Substitutions in a minibinder against a Citrobacter freundii mobile element protein

The target is a mobile element protein from Citrobacter freundii.

Target sequence: MISLPDSTEIYIGVEPIHMNKSFDGLAALVSDVIEQNPLSGKLFVFRNRRKDKLKIFYWDRNGFVIWYKRLDKGRFKFPKSDALSYSITQEDLKLLLDGINLDKLKRFPELYYQAAL

Starting binder sequence: DIVAILRTKKNRAIAISKAIGRNFGKSELGKKIRRAIIRLIIALMDLIEIEEAKEAARKKKNQ

Modelled complex:
Amino acid sequence: MISLPDSTEIYIGVEPIHMNKSFDGLAALVSDVIEQNPLSGKLFVFRNRRKDKLKIFYWDRNGFVIWYKRLDKGRFKFPKSDALSYSITQEDLKLLLDGINLDKLKRFPELYYQAAL
Amino acid sequence: DIVAILRTKKNRAIAISKAIGRNFGKSELGKKIRRAIIRLIIALMDLIEIEEAKEAARKKKNQ
Repeated sequence: MISLPDSTEIYIGVEPIHMNKSFDGLAALVSDVIEQNPLSGKLFVFRNRRKDKLKIFYWDRNGFVIWYKRLDKGRFKFPKSDALSYSITQEDLKLLLDGINLDKLKRFPELYYQAAL
Repeated sequence: DIVAILRTKKNRAIAISKAIGRNFGKSELGKKIRRAIIRLIIALMDLIEIEEAKEAARKKKNQ
């Protein structure tokens, strides 16, 4: 698991990609498709068409980093969206990386703050 | 040069995607068209990477 500053912004790229994309290929994807700066330090999350492989791509001080995971079973379930990309929280990223379907996960408002989970 | 041709097509597709977003971005049809163009842009990126890999292999073979 990568260590992130609390303020790190995380974006989901909605369209699937081939996982053989190079560092330069992912940087071009961020600039040309997500329309954001690949050097911004934001995390950009992509998955393949089969939804069993996921890459997180970001700039870290002096280089690009690719964090790459393959699920042995199951699929990465991105929240549905009409947009080309959308932001998620760091907590939602952790759930998504565990294969949890964020669309089916409801947060109970004030009751949740009082429960011992 | 096949790579140069593919990059030109990719840049045109990007321009079309932006124009659809500006002029039809709220409509359901505009959203569908833009997603289709984005899939095309990604496919063109893949083709460019394939052709660049072929060129690199030829240069390595010629060294």

All structures and binding outcomes here are computed predictions, and none is measured in an experiment.

1. K18R is a predicted gain for binding. On the binder's first helix, K18 only grazes target E35, whereas arginine lies against it and forms a salt bridge. The longer side chain probably reaches the carboxylate more easily. This mutant becomes the parent sequence.

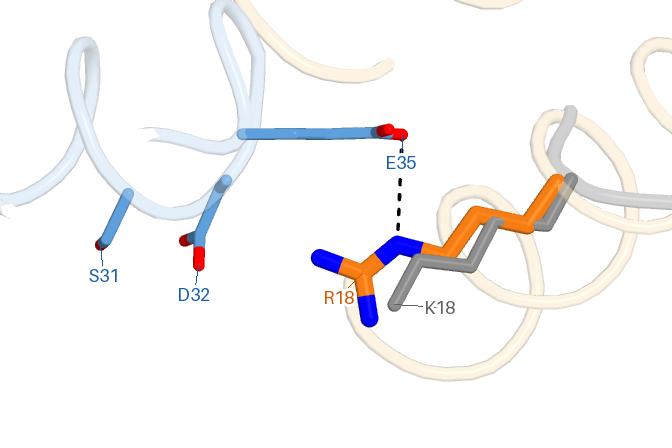
K18R, with the old side chain in gray, the new one in orange and target S31, D32 and E35 in blue. In every panel, a dashed line is a polar contact in that particular model; the text goes by what most predictions agree on, which may be fewer bonds.

2. Under R34W, predicted binding is far worse. R34, on the binder's second helix, pairs with target E35 and rests against target L84. The mutant cannot be placed reliably on the target, so poor accommodation of the bulky ring is only an inference.

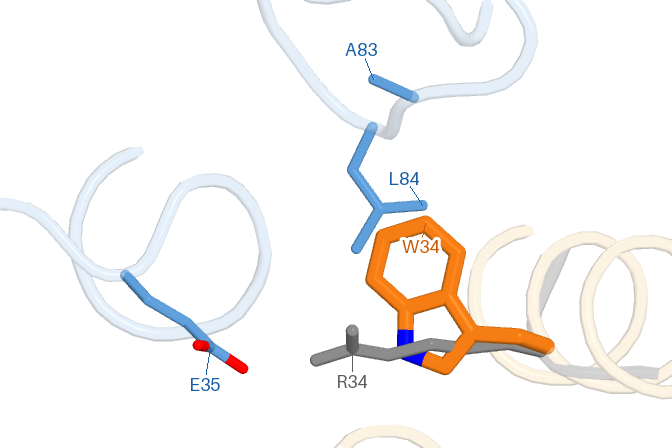
R34W laid onto the parent's pose, with target E35, A83 and L84.

3. The R34P mutant, built from the parent sequence, is predicted to be the weaker binder. Proline makes no lasting target contact, and binder R39 stops packing against target E15, although binder E49 gains a hydrogen bond to target S22. Proline may also distort the helix.

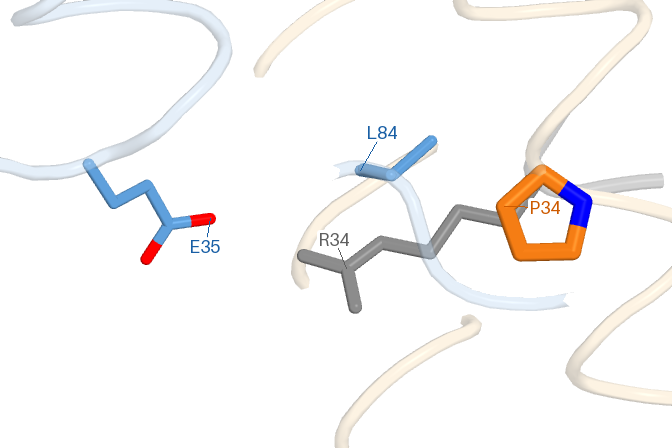
R34P beside target E35 and L84.

4. I14W+I41T is a large predicted loss. In the parent, first-helix I14 leans on target D32 and second-helix I41 skims target V33. No dependable complex emerges for the mutant. Either added bulk at 14 or added polarity at 41 could be responsible.

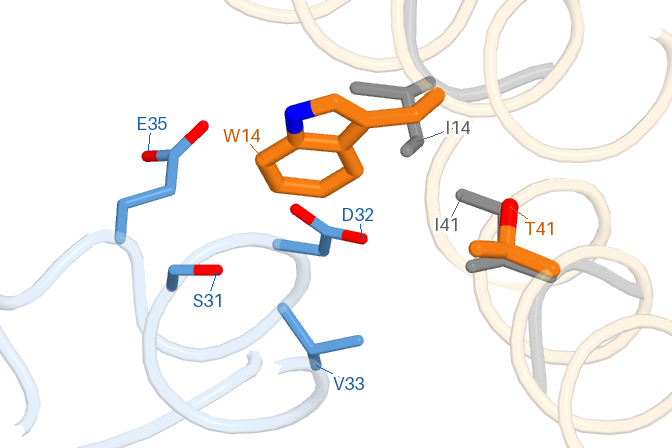
I14W+I41T with target S31, D32, V33 and E35.

5. Under R34L, modelled binding is essentially unaffected. Leucine gives up the salt bridge to target E35 and only brushes target L84. In possible compensation, binder E49 gains a hydrogen bond to target S22, and binder E28 no longer sits near the like charge of target D82. The bridge appears dispensable here, but the parent keeps R34.

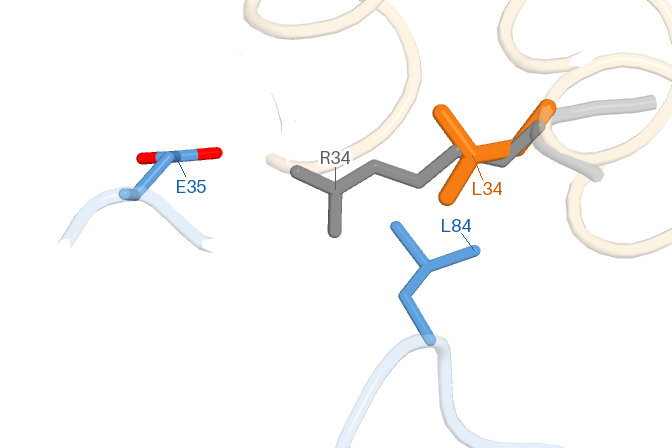
R34L beside target E35 and L84.

6. Built from the parent sequence, K31R+I42Y is predicted to be a much weaker binder, with no reliable placement. On the parent's second helix, K31 pairs with target D82 and I42 sits against target E15 and L29. Since K31R preserves charge, the larger tyrosine is the likelier cause, though neither substitution is tested alone.

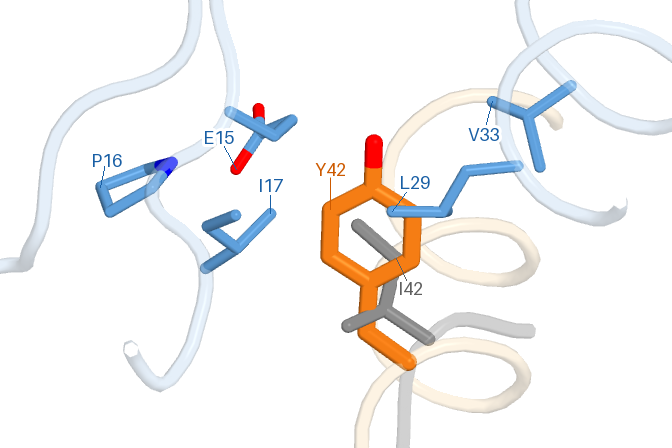
I42Y with target E15, P16, I17, L29 and V33.

7. R18Q+R34A is a large loss for predicted binding. It removes both binder arginines that pair with target E35, along with R34's packing against target L84, and leaves the binding mode uncertain. Given the tolerance for R34L, E35 may need at least one positive partner.

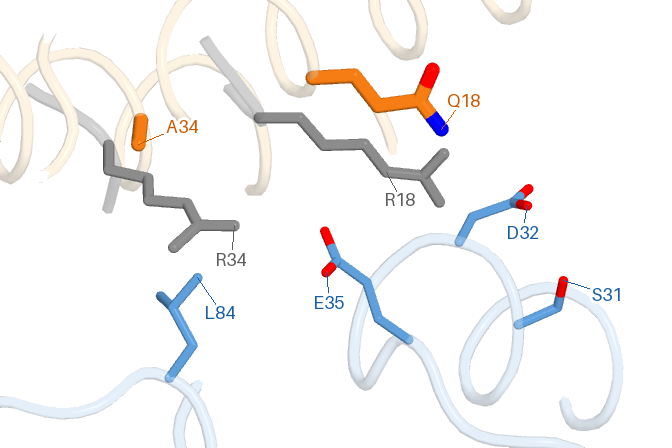
R18Q+R34A with target S31, D32, E35 and L84.

8. Under K31N, computed binding is about the same. Binder K31 packs and pairs with target D82, while asparagine only grazes target D82 and A83. Binder R35 gains contact with target L84, perhaps offsetting the lost bridge. The parent keeps K31.

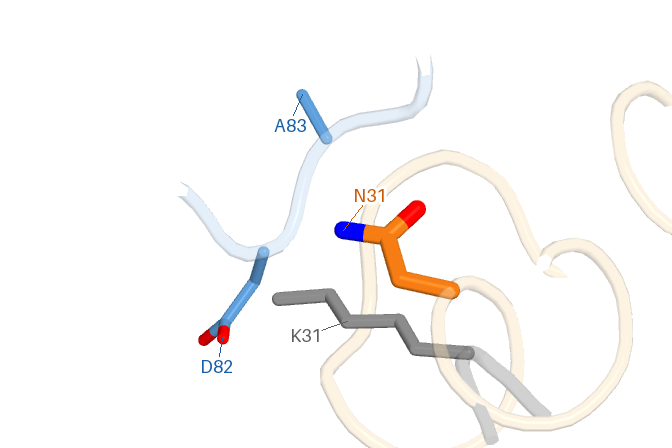
K31N beside target D82 and A83.

9. The I14V+M45S mutant is predicted to bind far more strongly than its parent. Valine preserves the contact with target D32. On the second helix, M45 lies across target A28, L29 and D32, whereas serine hydrogen-bonds to target K21. Binder E49 now packs against K21 and bonds to the target S22 backbone, and binder R35 meets target L84, although binder R18 loses its bridge to target E35. Smaller side chains may let the helices seat better, but neither substitution can be credited alone. Both enter the parent sequence.

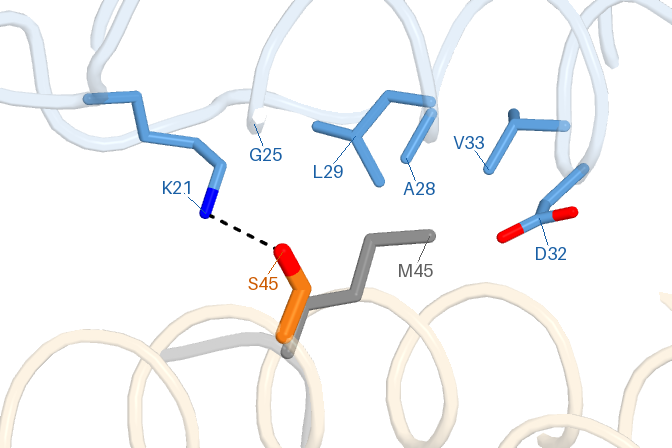
M45S with target K21, G25, A28, L29, D32 and V33.

10. R39K is predicted to be binding-neutral. This second-helix position still lies against target E15 but loses its salt bridge, and binder R35 loses both its packing and its bridge there. The contacts do not explain why this costs so little. The parent keeps R39.

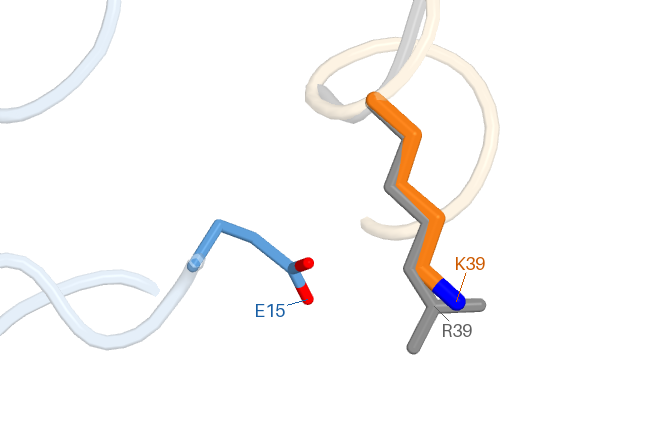
R39K beside target E15.

11. Under K10R+I42Q, predicted binding is far worse, and no trustworthy complex results. In the parent, first-helix K10 pairs with target D32 and I42 rests on target I17. Arginine keeps the charge, so a polar amide at a hydrophobic contact is the more plausible cause, though the two effects are not separated.

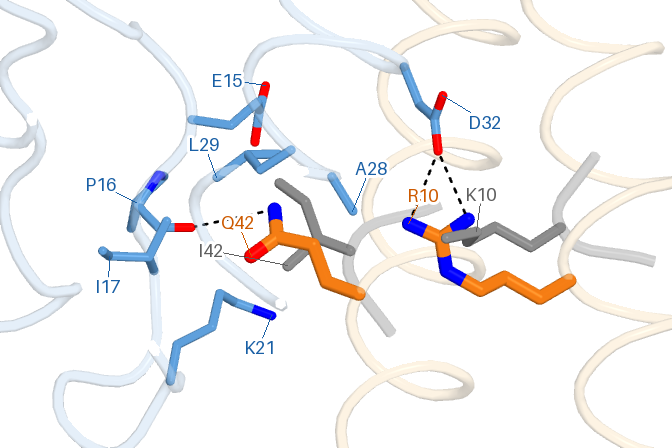
K10R+I42Q with target E15, P16, I17, K21, A28, L29 and D32.

12. Made from the same parent, K10D is expected to be the weaker binder. A salt bridge to target D32 gives way to two neighboring negative charges, whose repulsion probably contributes to the loss.

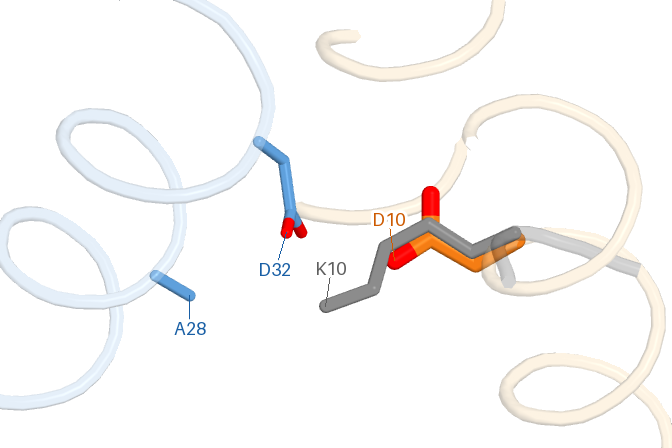
K10D beside target A28 and D32.

13. I38V+I42R is a large predicted loss, with no dependable placement. In the parent, second-helix I38 contacts target E15, V33 and L84, and I42 contacts target I17. Burying a charge at 42 could be costly, but a contribution from valine cannot be excluded.

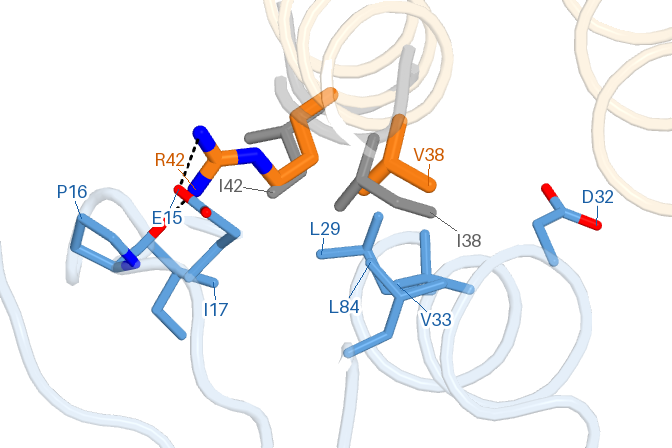
I38V+I42R with target E15, P16, I17, L29, D32, V33 and L84.

14. Under I38L, modelled binding is worse. Leucine stays against target V33 and L84 but loses target E15, which binder I42 picks up. Its different branching may fit this space poorly, though the contacts alone do not settle the cause.

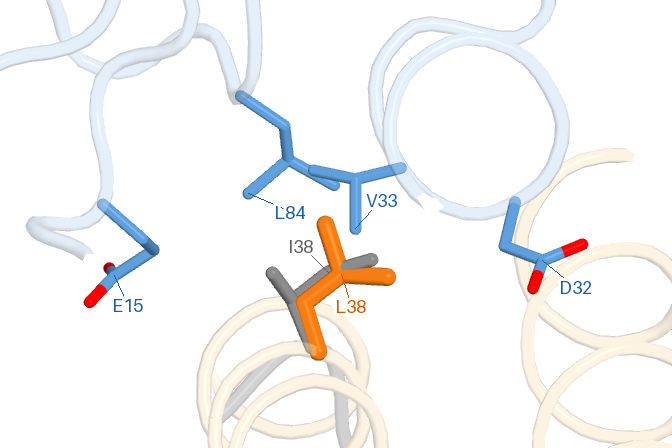
I38L with target E15, D32, V33 and L84.

15. The I38A mutant, built from the parent sequence, is predicted to be the stronger binder. Alanine only skims target E15, V33 and L84, where isoleucine packs. However, binder I41 now rests on V33, binder R18 regains its bridge to target E35, and binder R35 moves a hydrogen bond from the backbone of target D82 to that of S81. A small residue seems to let its neighbors engage. I38A joins the parent sequence.

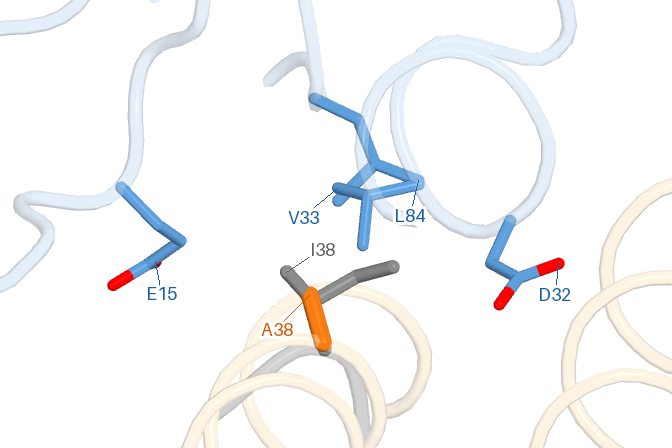
I38A with target E15, D32, V33 and L84.

16. R18K is binding-neutral in the prediction. Lysine loses arginine's hydrogen bond to the target S31 backbone and its salt bridge to target E35, which it now scarcely reaches. Arginine's advantage in the first mutant may matter less once other contacts have formed. The parent keeps R18.

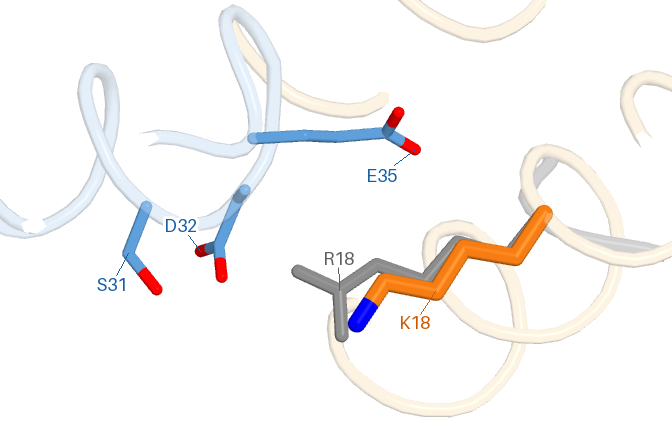
R18K with target S31, D32 and E35.

17. Under R35I, predicted binding is about unchanged. Binder R35 pairs with target E15, bonds to the target S81 backbone and lies against target L84, while isoleucine only brushes target E15, D82 and L84. Binder A38 gains packing against L84, and binder I42 loses it against E15. These contacts do not readily explain the tolerance. The parent keeps R35.

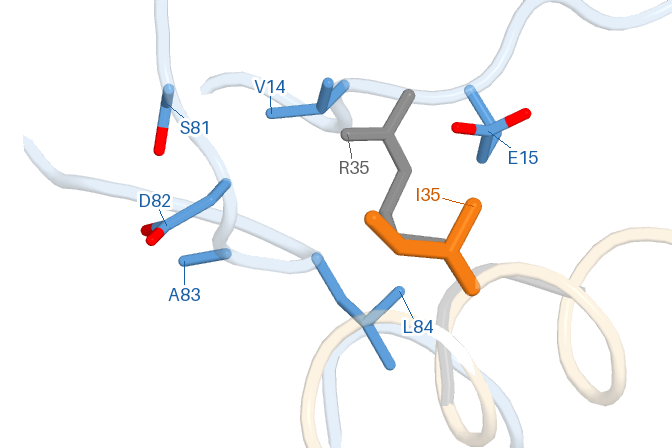
R35I with target V14, E15, S81, D82, A83 and L84.

The best design in the series is mutant 15, which carries I14V+K18R+I38A+M45S. Its interface is modelled with confidence, and it is predicted to bind far better than the start.

Final binder sequence: DIVAILRTKKNRAVAISRAIGRNFGKSELGKKIRRAIARLIIALSDLIEIEEAKEAARKKKNQ

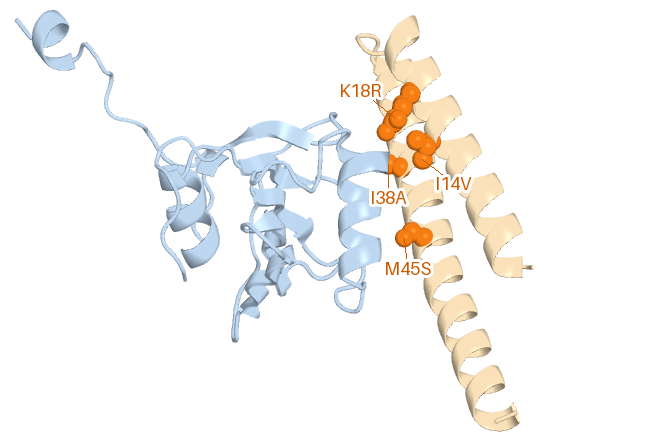
The final complex, with the target in pale blue, the binder in pale orange and side chains that differ from the start as orange spheres.

Against this target, the predictions favor a compact hydrophobic center bordered by complementary charges. Binder I41 covers target V33, and binder I42 covers target E15, I17 and L29. Nearby, smaller side chains fare best: alanine at 38, and valine at 14 together with serine at 45. Binder S45, D46 and E49 supply polar and acidic partners for target K21, with E49 also bonding to target S22.

For the target's acidic residues, the predictions favor a positive side chain at binder position 10 facing D32, and probably at least one at 18 or 34 facing E35. Binder R35 and R39 pair with target E15, but each tolerates the replacement tried, as does binder K31.

In the binder, the predictions argue against aspartate at 10, tryptophan or proline at 34, leucine at 38, and the pairs I14W+I41T and R18Q+R34A. Isoleucine is the safest choice at 42, since every mutant with tyrosine, glutamine or arginine there fares far worse, although each also carries a second substitution.